# Mutants of a helical minibinder against a Pontibacter NlpE OB domain protein

The starting design was a 78-residue minibinder modelled with its first two helices against a surface formed mostly by loops. That surface belonged to the target, an NlpE C-terminal OB domain-containing protein from Pontibacter. All structures and binding outcomes here were computed, and none was measured.

Target sequence: MKTAFRVLLALFTPMVFSACSSSGNTLTEETNATLVWSGEYMADGCGFHLVVNDTLYKPENENTLDEAFKTEEPTAVKVKFERLQQKIDRRCGLSTESRAMEGIRIISIKKR

Starting design: SVEEEIRAARRKINKAFRVLRRIARKSGGRKRRAIRQQIDEFIAQLGKIHGADISPEEKLRLVRMVYELTLAYIAQVQ

Predicted starting complex, target first:
């Protein structure tokens, strides 16, 4: 019996298709939420936070929010944001008390 | 304590800012912008006081002065 059978089955290497996915968009959500203004940090306030269902989020870019959002009552909004998957600890006023929340970057926001 | 009094004075200023923002929302565009600019100036003053190398007692006196100026400004624009 001849040894011709020992020829290795060469694995056919398929061309690996590296898809340039928009995976950055998988962290992006657009939803209804409540925006809360808790006063100026320098005046013993807590700045902005966002409430989505019962989860509190801290906008890393809260300083870009329109002055019109600085209201006494919570504001119903439609918001598009990216989750940062890390906590942000911005303490109220000059408190040393931790106030860590999951961080977000607000992409767009409008009053409903 | 002096630190507690500073925090209390800052809370009063924040309440006064809410009053100013209410007035601004009811105002024409020029007056609204002027009020918002004045709030920003008061915030900057509070930041300078906080970062200053001065005693807590001096900080308290200065923060209380900002509060009185804020109240005077409310009376002016009301």
């Amino acid at each position: 019996m001849k040894t011709a059978f020992r020829v290795l089955l060469a694995l056919f290497t398929p061309m690996v298709f590296s898809a340039c996915s928009s995976s950055g968009n998988t962290l992006t959500e657009e939803t209804n939420a409540t925006l809360v203004w808790s006063g100026e940090y320098m005046a013993d306030g807590c700045g902005f936070h966002l409430v989505v269902n019962d989860t509190l989020y801290k906008p890393e870019n809260e300083n870009t929010l329109d002055e019109a959002f600085k209201t006494e009552e919570p504001t119903a909004v439609k918001v598009k944001f990216e989750r940062l998957q890390q906590k942000i600890d911005r303490r109220c006023g000059l408190s040393t008390e931790s106030r860590a929340m999951e961080g977000i970057r607000i992409i767009s926001i409008k009053k409903r | 304590s002096v630190e507690e009094e500073i925090r209390a004075a800052r809370r009063k200023i924040n309440k006064a800012f809410r009053v100013l923002r209410r007035i601004a929302r009811k105002s024409g565009g020029r007056k609204r912008r002027a009020i918002r600019q004045q709030i920003d100036e008061f915030i900057a003053q509070l930041g300078k006081i906080h970062g200053a190398d001065i005693s807590p007692e001096e900080k308290l006196r200065l923060v209380r002065m900002v509060y009185e100026l804020t109240l005077a400004y409310i009376a002016q624009v009301q």

On binder helix 1, Arg11 formed a salt bridge with target Asp44, Arg21 with target Glu40 and Glu67, and Arg22 with target Glu72. Binder Asn14 hydrogen-bonded to the backbone of target Glu40. On helix 2, Ile43 and Leu46 lay against target Met42, and His50 met target Leu94. Each mutant was built on and compared with the template, meaning the best design up to that point. All mutations were in the binder.

## p.Asp40Lys

With p.Asp40Lys adopted, the target was predicted to be held more tightly. The aspartate had placed a negative charge near target Glu67, whereas the lysine only grazed that residue. The gain probably came from relieving repulsion, since no salt bridge appeared. This mutant became the template.

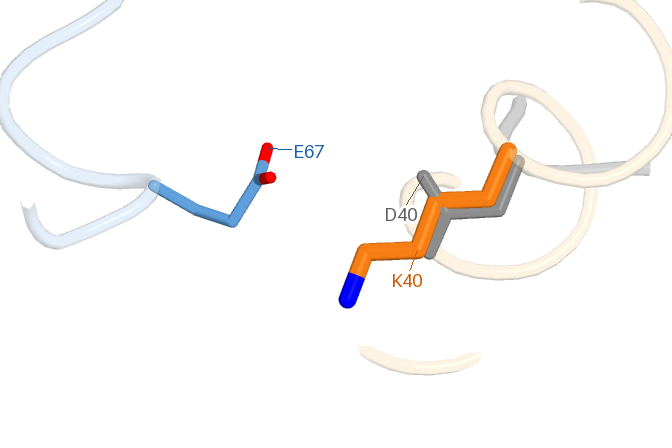
The p.Asp40Lys site beside target Glu67, with the old side chain gray, the new one orange and target residues blue. Here and below, any dashes link polar atoms that lie close in one sampled model; the text counts only contacts that most of the models share.

## p.Arg21Lys

In summary, p.Arg21Lys was a large predicted setback. The arginine had bridged target Glu40 and Glu67 while lying against the like-charged target Lys70. The mutant could not be placed reliably on the target, which suggested that positive charge alone was insufficient here. Arg21 stayed.

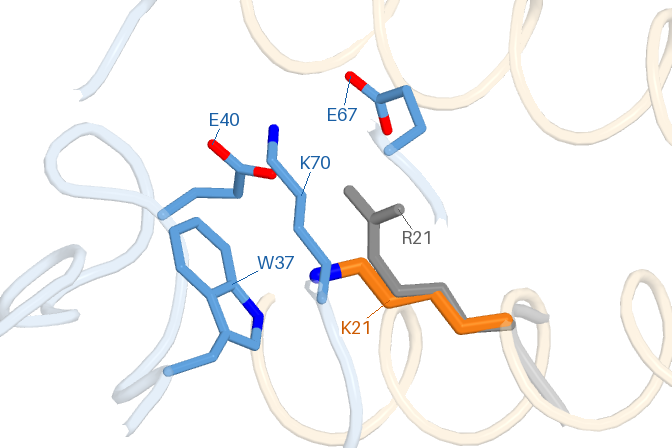
The p.Arg21Lys mutant laid onto the template's pose, with target Trp37, Glu40, Glu67 and Lys70.

## p.Arg11Asn

Versus the template, p.Arg11Asn was predicted to be the weaker binder. The salt bridge to target Asp44 disappeared, and the asparagine only brushed target Ala43 and Asp44, although binder Leu46 gained contact with Ala43. The new side chain was probably too short to engage the aspartate, and it was not kept.

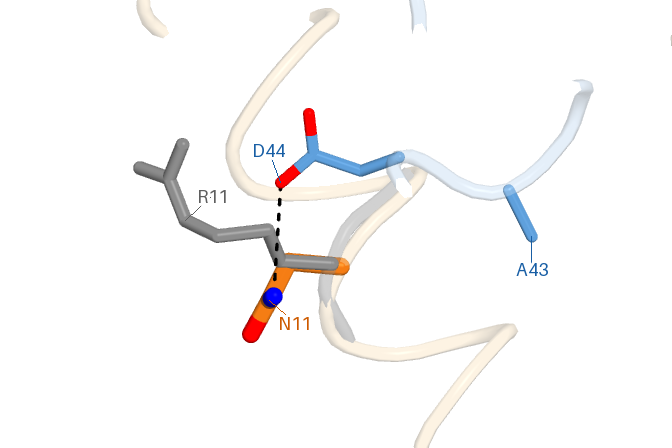
The p.Arg11Asn site with target Ala43 and Asp44.

## p.Arg10His

Once p.Arg10His was made, the binder was expected to grip far more loosely than the template. The template's arginine had rested on target Ala43, while the mutant had no dependable binding pose. A rigid ring may have fitted poorly so close to this loop. The template was unchanged.

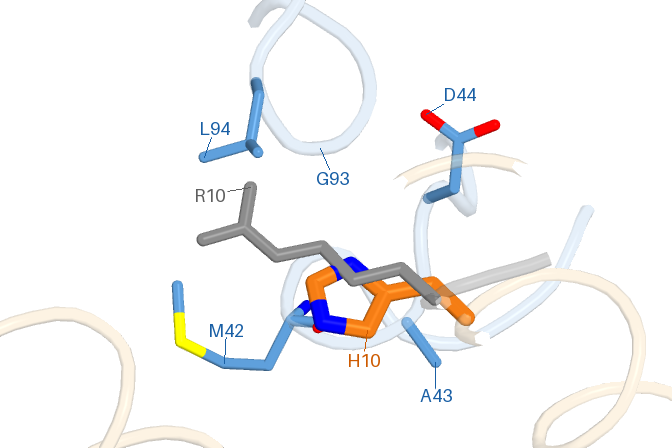
The p.Arg10His site with target Met42, Ala43, Asp44 and Leu94.

## p.Asn14Ser

With p.Asn14Ser in place, the modelled hold on the target was weaker. Both side chains touched target Ala43, but serine hydrogen-bonded to the backbone of that residue, whereas asparagine had bonded to the backbone of target Glu40. Asparagine's longer reach apparently suited the loop better, and it was retained.

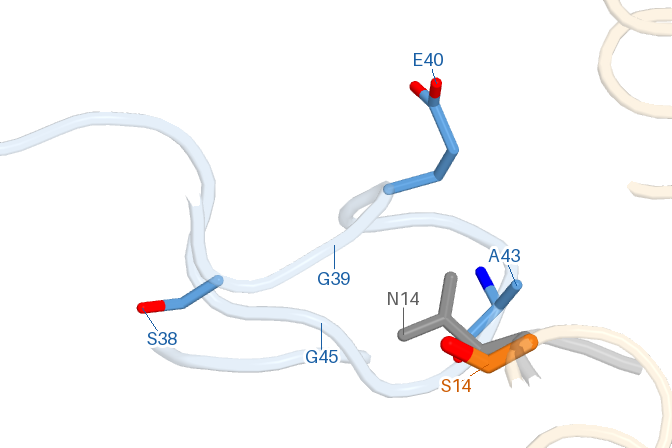
The p.Asn14Ser site with target Gly39, Glu40 and Ala43.

## p.Arg36Asp

The computed verdict on p.Arg36Asp was a setback. The arginine had leaned on target Glu67, and the aspartate replaced that contact with a nearby negative charge. Repulsion between the carboxylates was the likely cost. The mutation was dropped.

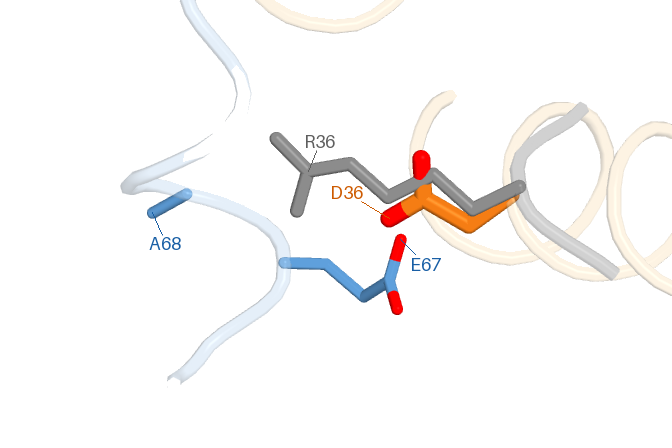
The p.Arg36Asp site with target Glu67 and Ala68.

## p.Ile43Val

Against the template, p.Ile43Val was predicted to be a much stronger binder. Valine sat against target Glu40 and Met42 just as isoleucine had, so the contacts did not explain the gain. Being one carbon smaller, it may have fitted more comfortably. This mutant became the template.

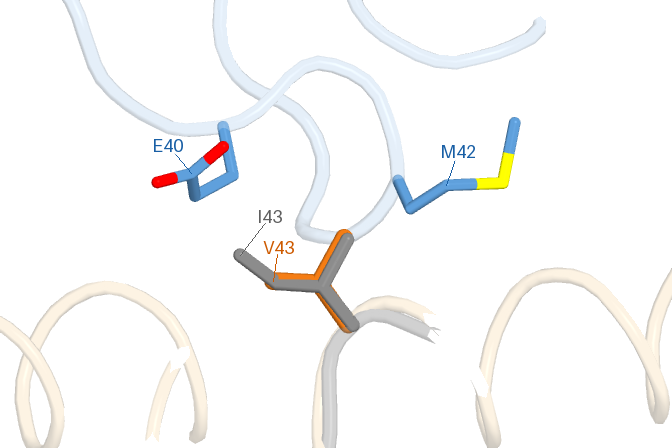
The p.Ile43Val site with target Glu40 and Met42.

## p.Arg21Tyr

After p.Arg21Tyr, the predicted grip was looser than the template's. Tyrosine hydrogen-bonded to target Glu40 and Lys70, but the salt bridges to target Glu40 and Glu67 were gone. Elsewhere, binder Arg10 gained contact with target Met42, and binder Arg25 with target Thr71. These additions apparently could not replace a guanidinium group engaging both acids, and Arg21 remained.

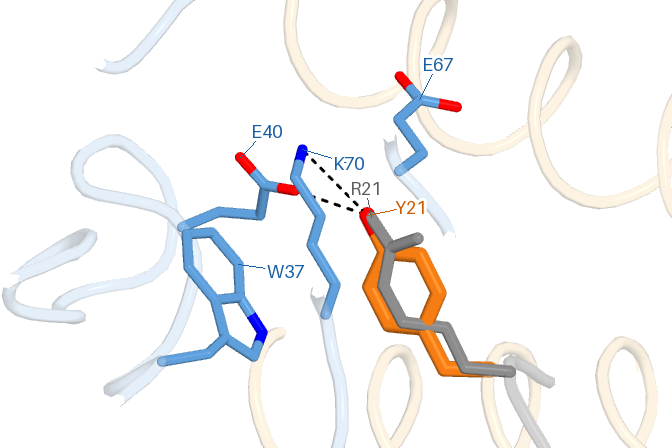
The p.Arg21Tyr site with target Trp37, Glu40, Glu67 and Lys70.

## p.Ile39Lys

With p.Ile39Lys, the target was expected to be held far more weakly. The isoleucine had only skimmed target Glu40, so lost contact hardly explained why the mutant lacked a credible pose. This hydrophobic residue may have supported the packing of the binder's own helices. Ile39 was kept.

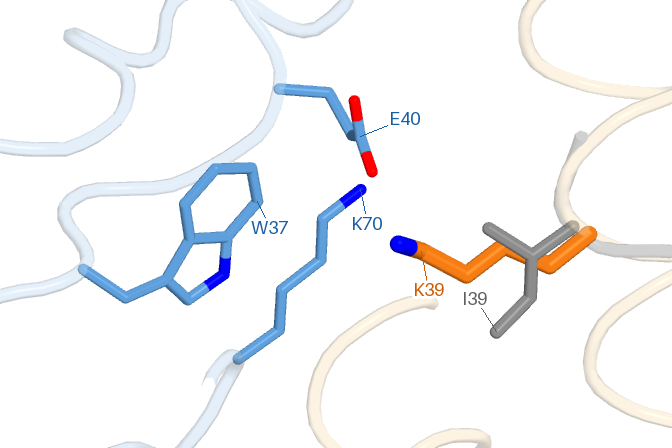
The p.Ile39Lys mutant superimposed on the template's pose, with target Trp37, Glu40 and Lys70.

## p.Arg11Gln

Overall, p.Arg11Gln was a neutral change in the predictions. Glutamine stayed against target Asp44 and exchanged the salt bridge for a hydrogen bond, while binder Asn14 lost its bond to the backbone of target Glu40. Taken with the asparagine mutant, this suggested that reaching Asp44 with a polar group mattered more than charge. The template kept Arg11.

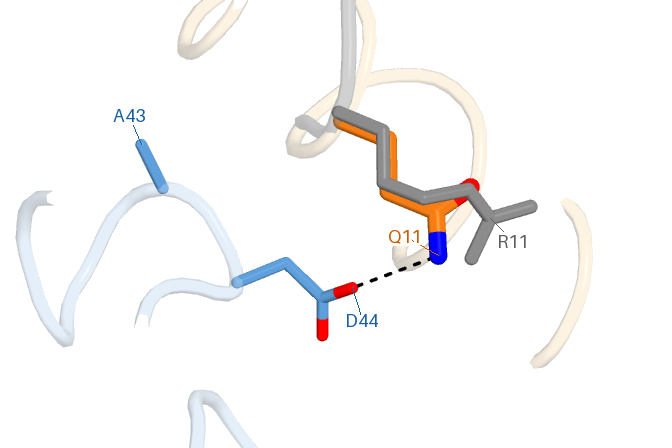
The p.Arg11Gln site with target Ala43 and Asp44.

## p.Ala75Glu

Compared with the template, p.Ala75Glu was modelled as a roughly equal binder. Neither residue at this helix 3 position made consistent contact with the target, which probably explained the tolerance. Binder Asn14 again lost its bond to the backbone of target Glu40 without evident cost. The mutation was not carried forward.

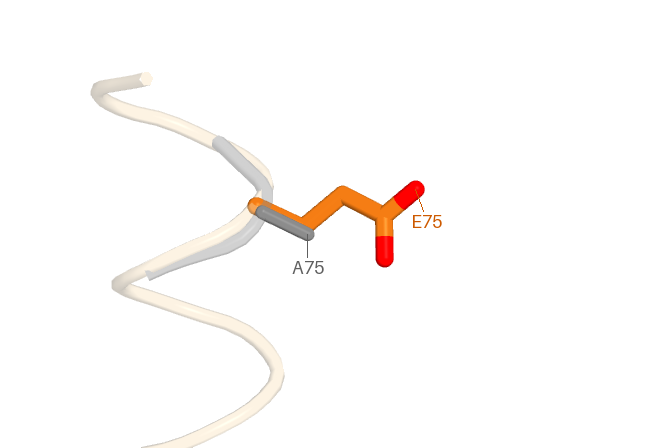
The p.Ala75Glu site, with no target residue near enough to be drawn.

## p.Arg36His

Once p.Arg36His was made, the binder was predicted to grip about as tightly as the template. Histidine rested against target Glu67 as arginine had, so a full positive charge seemed unnecessary for this contact. The template retained Arg36.

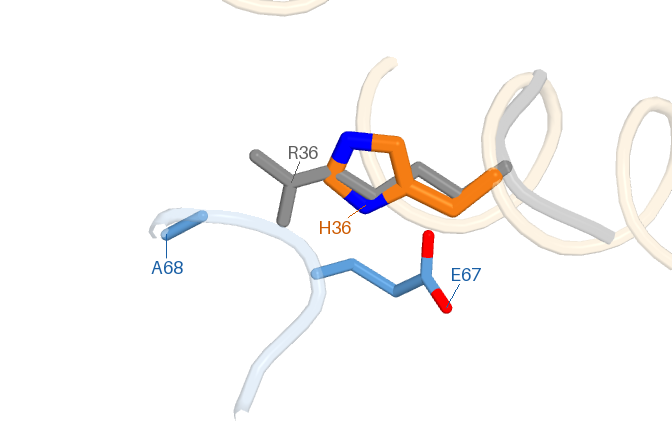
The p.Arg36His site with target Glu67 and Ala68.

## p.Leu46Pro

With p.Leu46Pro introduced, the computed hold on the target was far weaker. The leucine had covered target Met42 and Ala43, and the mutant gave no trustworthy complex. Proline lacks the amide hydrogen needed within a helix, so it probably distorted helix 2 as well as removing hydrophobic contact. Leu46 stayed.

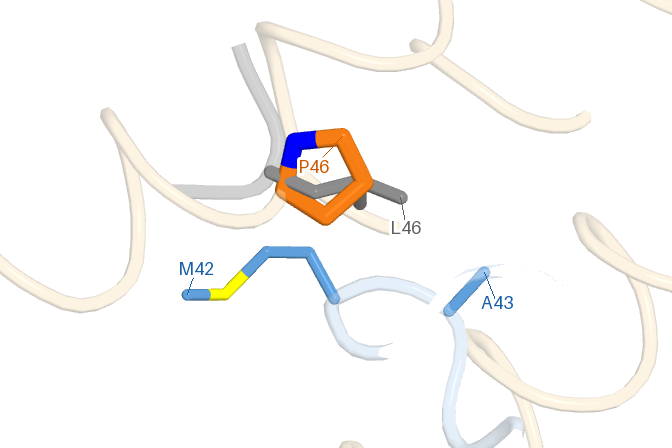
The p.Leu46Pro site with target Met42 and Ala43.

## p.Arg18Ala

In summary, p.Arg18Ala was a predicted improvement. Alanine still touched target Glu72 but gave up arginine's salt bridge to it, and binder Asn14 gained contact with target Gly39. The bridge may have been dispensable because binder Arg22 also paired with Glu72, and a small, helix-favoring residue perhaps let helix 1 settle better. This mutant became the template.

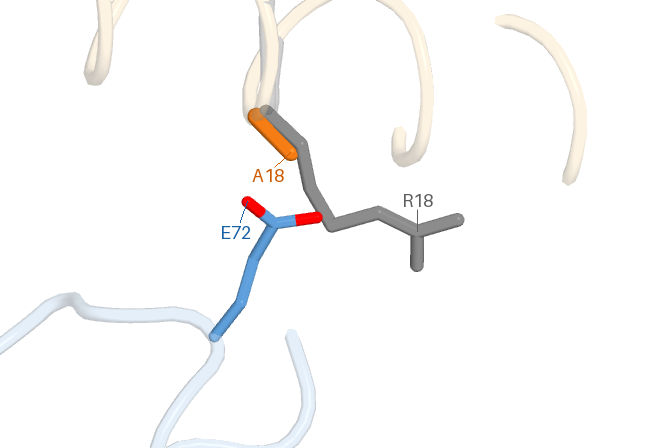
The p.Arg18Ala site with target Glu72.

## p.Asn14Trp

Versus the template, p.Asn14Trp was predicted to be a far weaker binder. The asparagine had nestled against target Gly39 and Ala43 while bonding to the backbone of target Glu40. With tryptophan, the binder's placement became uncertain, probably because the indole was too bulky for this space. Asn14 was retained.

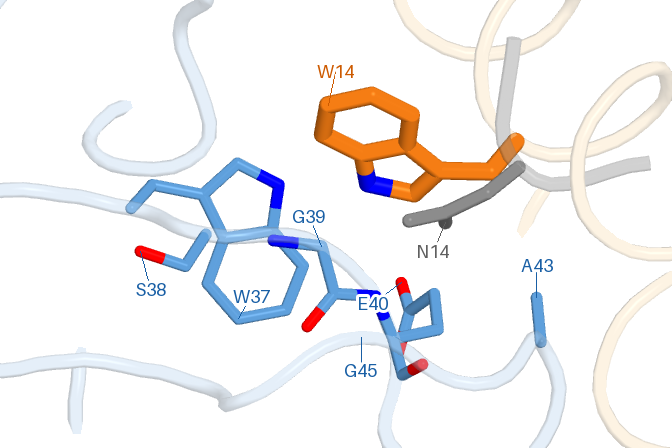
The p.Asn14Trp site with target Trp37, Gly39, Glu40 and Ala43.

## p.Arg10Gly

After p.Arg10Gly, the binder was expected to grip more tightly than the template. The arginine had lain against target Ala43 and Leu94, whereas glycine scarcely reached target Ala43 and Asp44. Nearby, binder Arg7 gained contact with Asp44, binder Ile13 met Ala43, and the backbone of binder Arg11 hydrogen-bonded to that of Ala43. Binder Phe17 lost its contact with Ala43. Removing the side chain plausibly let the target loop approach helix 1, as histidine's ring would not have. The mutation was kept.

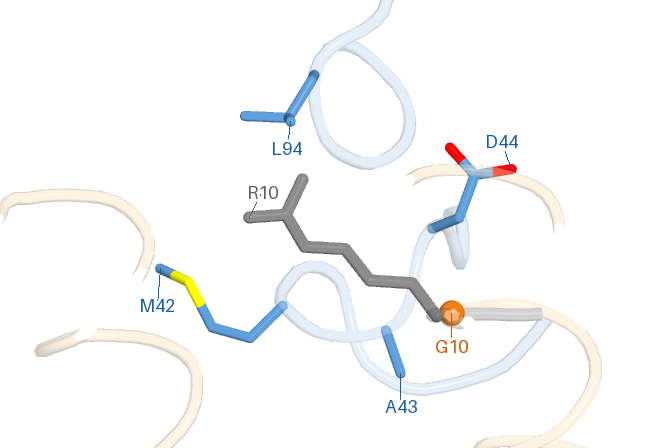
The p.Arg10Gly site with target Met42, Ala43, Asp44 and Leu94.

## The design combining p.Arg10Gly, p.Arg18Ala, p.Asp40Lys and p.Ile43Val

This last template was the best design of the series. It had a confidently modelled interface and was predicted to bind far better than the starting design.

Final design: SVEEEIRAAGRKINKAFAVLRRIARKSGGRKRRAIRQQIKEFVAQLGKIHGADISPEEKLRLVRMVYELTLAYIAQVQ

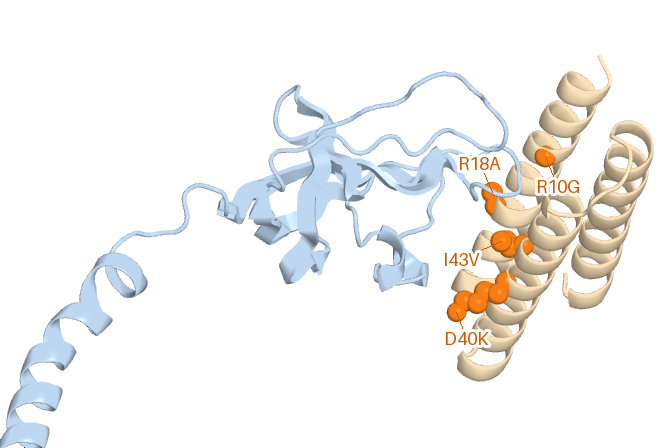
The whole final complex, with the target pale blue, the binder pale orange and the side chains that differ from the start as orange spheres.

## What the predictions favored for this target

The interface centered on the target stretch from Gly39 to Asp44, with Glu67 and Glu72 as further acidic partners. On binder helix 1, the predictions favored Asn14 against the target backbone, Arg21 paired with target Glu40, and a long polar residue, arginine or glutamine, at position 11 to reach target Asp44. Small residues did best at positions 10 and 18, namely glycine and alanine. On helix 2, they favored a compact valine at 43 and leucine at 46 over target Met42, with isoleucine retained at 39. Near target Glu67, lysine suited binder position 40, and arginine or histidine suited 36. Binder Arg7, Ile13, Phe17, Arg22 and His50 also made contacts in the final design but were never varied.

The predictions argued against aspartate near target Glu67, proline at binder position 46, lysine at 39, histidine at 10 and asparagine at 11. They also disfavored serine or tryptophan in place of Asn14, and tyrosine or even the similarly charged lysine in place of Arg21.